# An antibody Fv against ribosomal protein bL21

One glutamine stood out on the target, the bacterial large ribosomal subunit protein bL21: in the starting model, it was hydrogen-bonded to the backbones of two light-chain loops.

Target: MSKYAIIQLQGKQLRVSENDKVIVDRVETEPGKILEVSEVLLVVDGDQRQIGQPLVAGAKVSLKVESHGQGEKLRVFKYKSKSRYRRTQGHRQQQSTLTVAKIAA

Starting Fv: VH: QVQLVQSGAEVKKPGASVKVSCKAFGYDFTTGYMHWVRQAPGQGLEWVGWIKPKNGSANYAQKFQGRVTMTRDTSISTAYMELSRLRSDDTAVYYCARIDYGREDSQIWGQGTMVTVSS VL: DIQMTQSPSSVSASVGDRVTIACRASESSYLIFNWYQQRPGKAPQLLIYAADLLMSGVPSRFSGSGSGTDFTLTINSLQPEDFATYYCQQYNISTSTFGGGTKLEIK

That glutamine was Gln13, and the site also included nonpolar Ile6, Leu41, Leu42 and Ile51 and a loop carrying Gln53, Pro54 and Leu55. Binder residues are always marked heavy or light, and unmarked residues are the target's. Numbering runs sequentially along each chain. Every structure and outcome here came from computational prediction rather than an assay.

## Step 1

Heavy Y101L replaced a tyrosine that contacted Leu55 and Ala57 and hydrogen-bonded to the Leu55 backbone. Light L31N replaced a leucine lying against Ile6, Gln13, Leu14 and Arg15. Together they lowered predicted affinity sharply. No reliable pose emerged, so lost packing was only a possible cause.

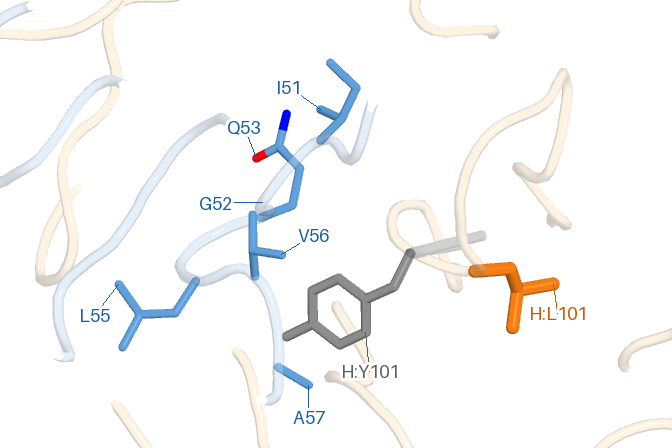
Heavy Y101L near Leu55 and Ala57, with the old side chain gray, the new one orange and target residues blue. Dashes in these pictures mark polar contacts in a single prediction; the text goes by what most predictions agree on, which may be fewer bonds.

## Step 2

Light L31Y enlarged the same leucine, while light Y91L removed a ring resting on Gln53 and Pro54. The variant was predicted to bind more loosely. Both backbone bonds to Gln13 survived, but light Tyr31 lost Leu14, light Leu91 lost Gln53 and Pro54, and heavy Trp50 left Pro54. Thinner packing probably contributed.

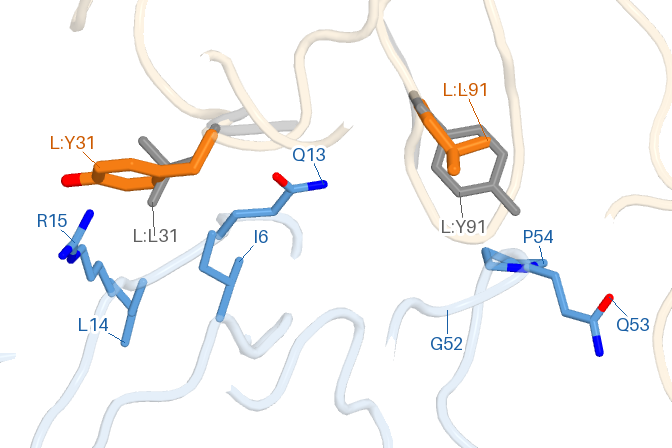
Light L31Y and Y91L with Gln13, Leu14, Gln53 and Pro54.

## Step 3

Heavy Y33N removed another ring from Gln53 and Pro54, and heavy R103Y replaced an arginine hydrogen-bonded to Gln48. The computed verdict was unfavorable. The complex could not be placed with confidence, leaving the cause unresolved.

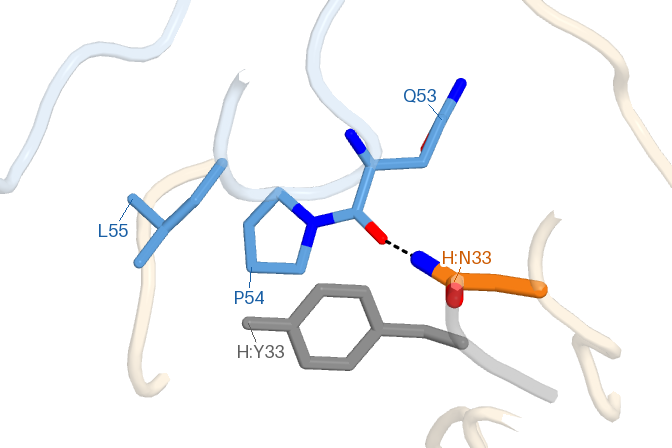
Heavy Y33N beside Gln53, Pro54 and Leu55.

## Step 4

Heavy Y33N returned with light Y49M, at a framework tyrosine that touched Leu42 and Ile51 and hydrogen-bonded to the Leu41 and Gly52 backbones. The modelled interaction weakened. Light Met49, lacking a hydroxyl, kept only Ile51. Heavy Asn33 bonded to the Gln53 backbone, but heavy His35 lost its own bond there. Losing both rings and several bonds plausibly explained the decline.

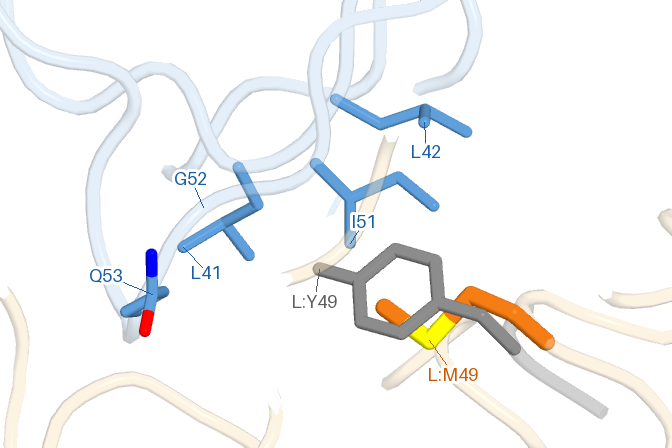
Light Y49M among Leu41, Leu42, Ile51 and Gly52.

## Step 5

Heavy D105Y removed a salt bridge to Arg49, and light A50E replaced an alanine grazing Ile6 and Leu42. With both, the Fv was expected to bind far worse. There was no dependable pose, though the missing bridge or a charge beside nonpolar side chains could have been costly.

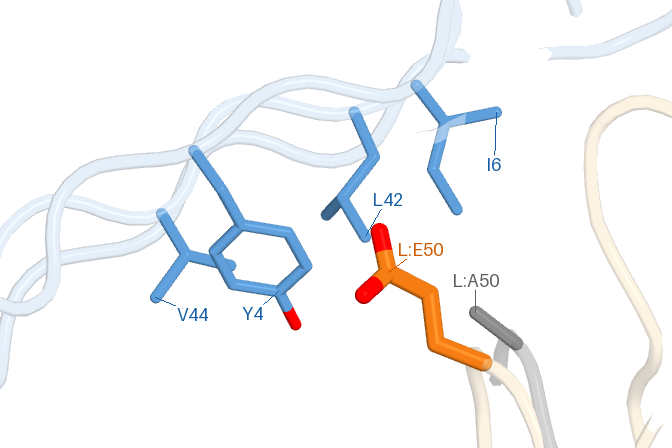
Light A50E near Ile6 and Leu42, with the variant overlaid on the earlier pose.

## Step 6

Heavy R103K altered the partner of Gln48, and light I32L altered a residue that contacted Ile6 and Leu41 and bonded through its backbone to Gln13. Predicted affinity fell. Heavy Lys103 found no lasting contact. Light Leu32 kept its partners, but light Tyr49 lost Leu41 and Leu42. These losses apparently outweighed new contacts from heavy Tyr101 to Ile51 and Gln53.

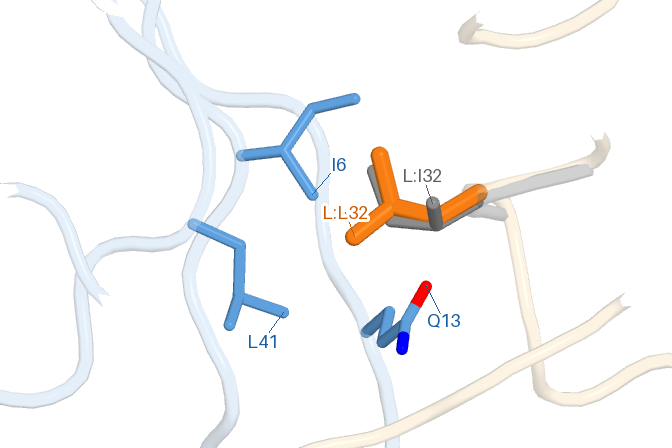
Light I32L with Ile6, Gln13 and Leu41.

## Step 7

Light I32L was repeated with heavy R103T, again replacing the arginine that reached Gln48. Modelled binding was looser. Light Leu32 preserved the original contacts, heavy Thr103 made no steady ones, and Ile51 lost light Met55 while gaining heavy Tyr101. The missing Gln48 bond and the changed branching of light Leu32 both remained suspects.

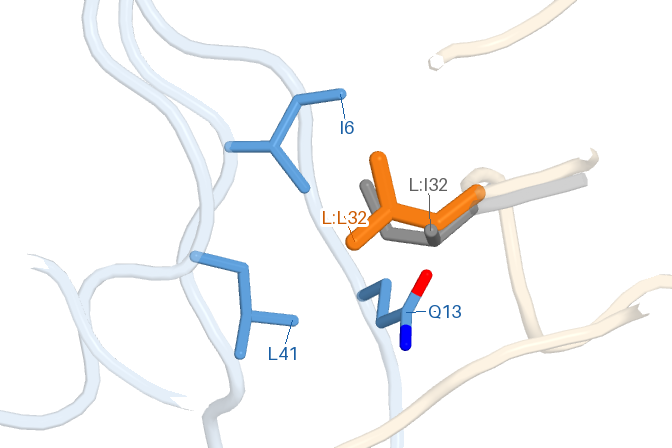
Light I32L beside Ile6, Gln13 and Leu41.

## Step 8

Heavy Y101N shortened the residue on Leu55 and Ala57, and light I93V trimmed one touching Gln8, Glu39, Leu41 and Leu55. The prediction was favorable, and this variant replaced the starting Fv as the working design. Heavy Asn101 met Ile51, light Val93 gained a backbone hydrogen bond to Gln8, and light Ser29 reached Lys12. Smaller side chains may have let the loops settle closer, although neither mutation was tested alone.

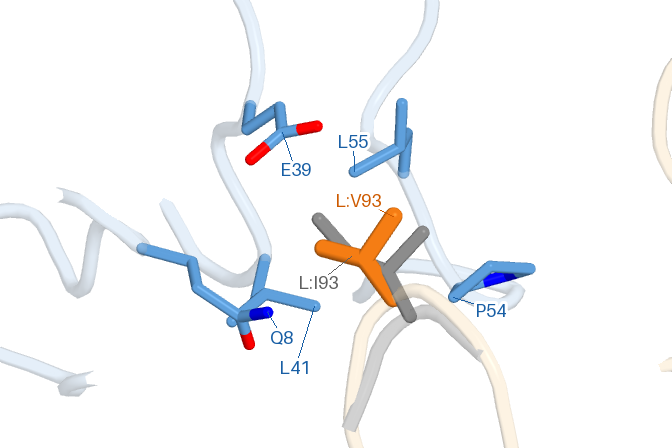
Light I93V among Gln8, Glu39, Leu41 and Leu55.

## Step 9

Light S29N changed a serine that touched Lys12 and paired backbones with Gln13. Light Y91L replaced the ring on Gln53 and Pro54, which by then also hydrogen-bonded to the Gln53 backbone. The pair was expected to bind better and was carried into the working design.

Light Asn29 kept the serine's contacts. Light Leu91 gave up the Gln53 bond but, unlike in step 2, stayed against Gln53 and Pro54, suggesting that its fit depended on the surrounding residues. The contacts did not explain the gain itself.

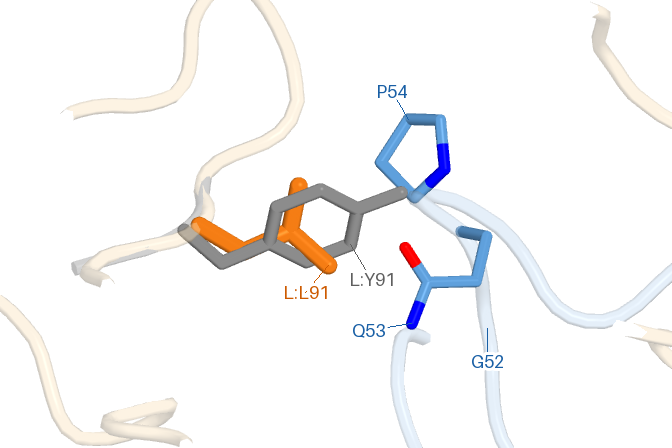
Light Y91L beside Gly52, Gln53 and Pro54.

## Step 10

Light L31W and light V93H put rings in place of the leucine on Ile6 and Gln13 through Arg15 and the valine on Gln8, Glu39, Leu41 and Leu55. The computed interaction weakened greatly. Crowding at either site was plausible, but no trustworthy pose was available to check.

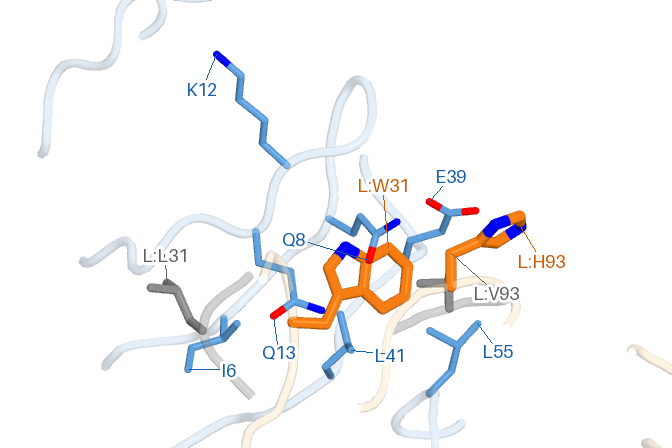
Light L31W and V93H near Ile6, Gln8, Gln13 and Glu39, overlaid on the earlier pose.

## Step 11

Light N29Q lengthened the residue beside Lys12 and Gln13, and light Y30Q removed a ring lying on Gln13. Predicted affinity dropped steeply. Light Gln29 held the same contacts, and light Gln30 even added hydrogen bonds to Gln13 and the Gly11 backbone. The contacts thus offered no explanation, though two flexible, polar side chains may have been costly to order and desolvate.

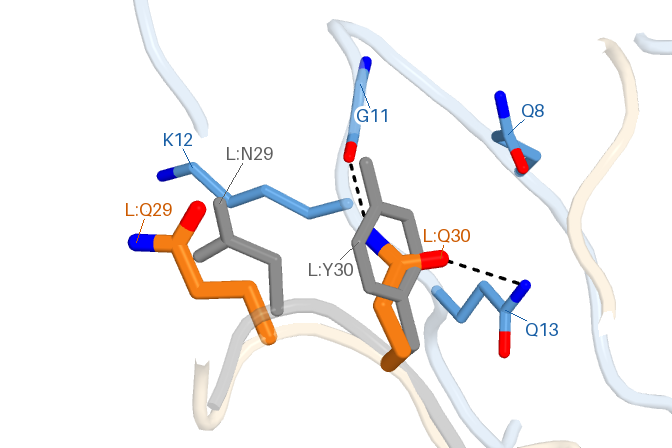
Light N29Q and Y30Q with Gly11, Lys12 and Gln13.

## Step 12

Heavy N101H changed a residue now only brushing Ile51 and its neighbors, and light L53I changed a leucine against Leu42. The variant was modelled as binding much more loosely. Heavy His101 skimmed Ile51, while light Ile53 kept Leu42 and added Arg49. Branching nearer the backbone may have fitted poorly, but the contacts showed no clear cause.

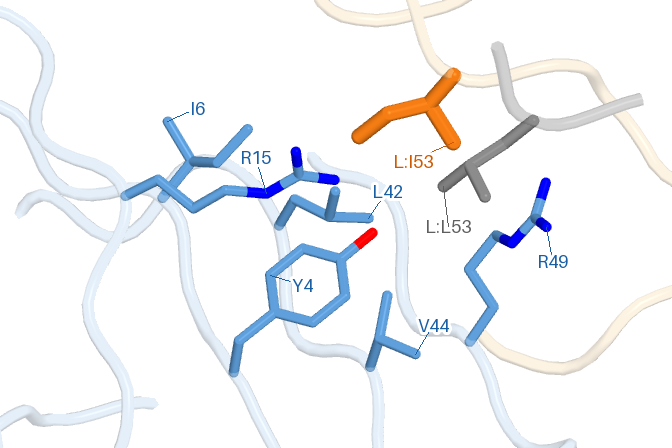
Light L53I near Leu42 and Arg49.

## Step 13

Heavy N101H was next paired with light L54Y, at a residue whose backbone bonded to Arg49. The computed call was about neutral, and the working design stayed. Heavy His101 had no stable partner, and light Tyr54 kept the bond, which needed no particular side chain. Histidine seemed tolerable here, pointing tentatively to light L53I in step 12.

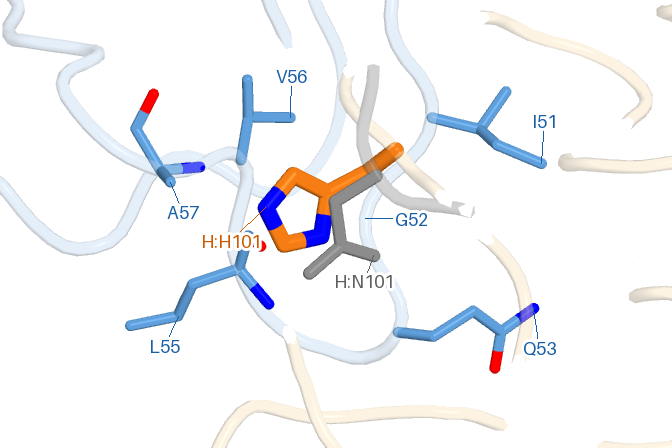
Heavy N101H near Ile51, Gln53 and Leu55.

## Step 14

Heavy H35Y replaced a histidine bonded to the Gln53 backbone, and light V93K replaced the valine among Gln8, Glu39, Leu41 and Leu55. The Fv was expected to bind worse. Heavy Tyr35 scarcely contacted Gln53. Light Lys93 formed a salt bridge with Glu39 but left Leu41 and Leu55. The charge pair apparently could not repay the lost bond and nonpolar packing.

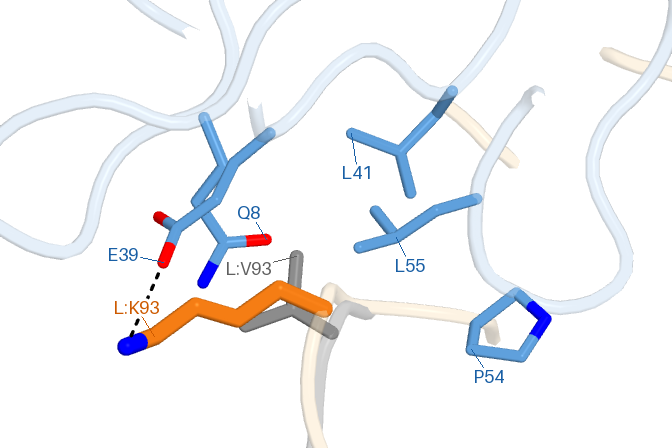
Light V93K with Gln8, Glu39, Leu41 and Leu55.

## Step 15

Heavy Y33T removed the ring on Gln53 and Pro54, and light Y49W enlarged the tyrosine bridging the Leu41 and Gly52 backbones. The predicted interaction weakened severely. The pose shifted, leaving heavy Thr33 without steady contact and light Trp49 just grazing Arg49. Heavy His35 and heavy Ile99 lost Gln53, and light Asn29 lost its Gln13 bond. One or both tyrosines probably helped set the binding orientation.

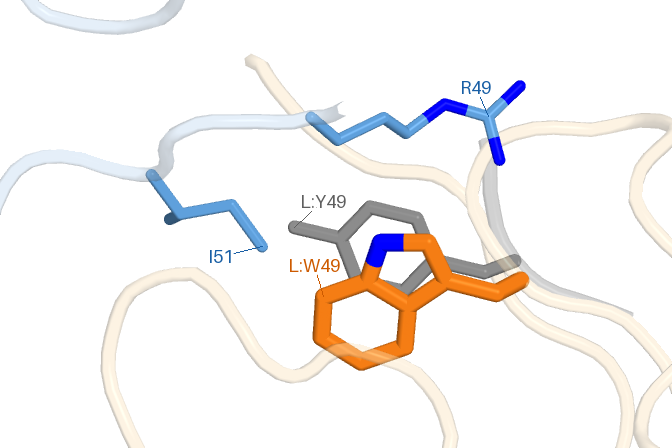
Light Y49W near Arg49 and Ile51, with the previous binder overlaid on the new pose.

## Step 16

Heavy I99V trimmed a residue against Gln53, and heavy N101S shortened the asparagine loosely skirting Ile51 and the adjoining loop. Predicted affinity was essentially unchanged, and neither mutation was kept. Heavy Val99 touched both Gln53 and Ile51, while heavy Ser101 remained marginal, so little seemed to have been lost.

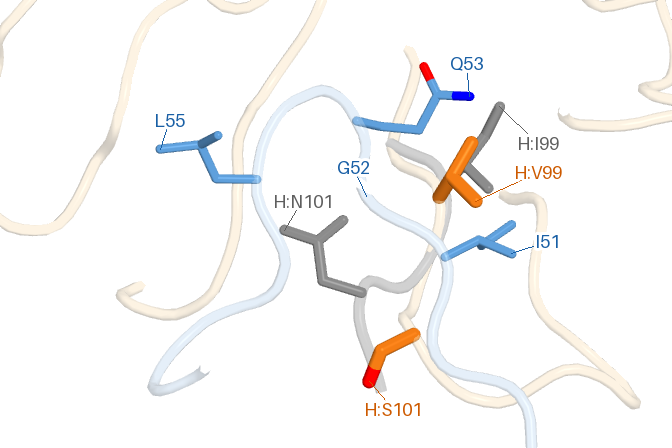
Heavy I99V and N101S near Ile51, Gln53 and Leu55.

## The final design and what the predictions favored

The best design came from step 9 and carried heavy Y101N with light S29N, Y91L and I93V. It was predicted to bind far better than the start, with a confidently modelled interface.

Final Fv: VH: QVQLVQSGAEVKKPGASVKVSCKAFGYDFTTGYMHWVRQAPGQGLEWVGWIKPKNGSANYAQKFQGRVTMTRDTSISTAYMELSRLRSDDTAVYYCARIDNGREDSQIWGQGTMVTVSS VL: DIQMTQSPSSVSASVGDRVTIACRASESNYLIFNWYQQRPGKAPQLLIYAADLLMSGVPSRFSGSGSGTDFTLTINSLQPEDFATYYCQQLNVSTSTFGGGTKLEIK

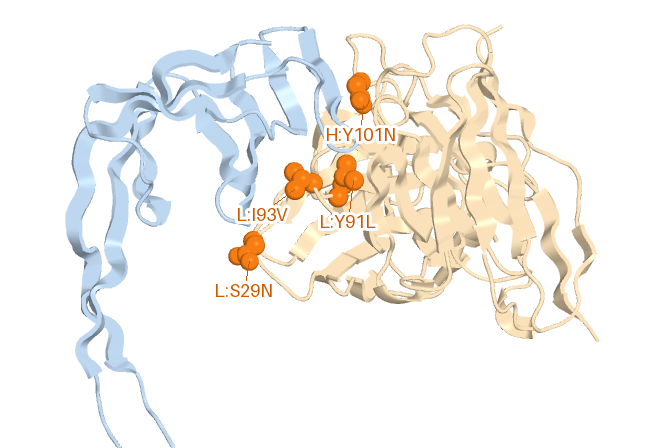
The final complex, with the target pale blue, the binder pale orange and the mutated side chains as orange spheres.

The predictions favored backbone hydrogen bonds surrounded by closely fitted, mostly nonpolar side chains. Light residues 29, 31, 32 and 91 held Gln13 through their backbones, supported by aromatic light Tyr30 and aliphatic light Leu31 and light Ile32. Light Tyr49 supplied a ring and a hydroxyl across Leu41, Leu42, Ile51 and Gly52, with light Leu53 also on Leu42. Small, nonpolar light Val93 suited the patch between Gln8 and Leu55.

Around Gln53 and Pro54, the preferred arrangement combined rings at heavy 33 and 50, a hydrogen-bonding histidine at heavy 35, and aliphatic residues at heavy 99 and light 91. Heavy 101 and light 54 appeared more tolerant.

The predictions disfavored variants that replaced light Tyr30, light Leu31, light Tyr49 or heavy Tyr33, put bulk or charge at light 50 or 93, or swapped leucine and isoleucine at light 32 or 53. Extra hydrogen bonds or a new salt bridge did not ensure a gain. Because every step changed two residues, these single-position preferences remain inferences.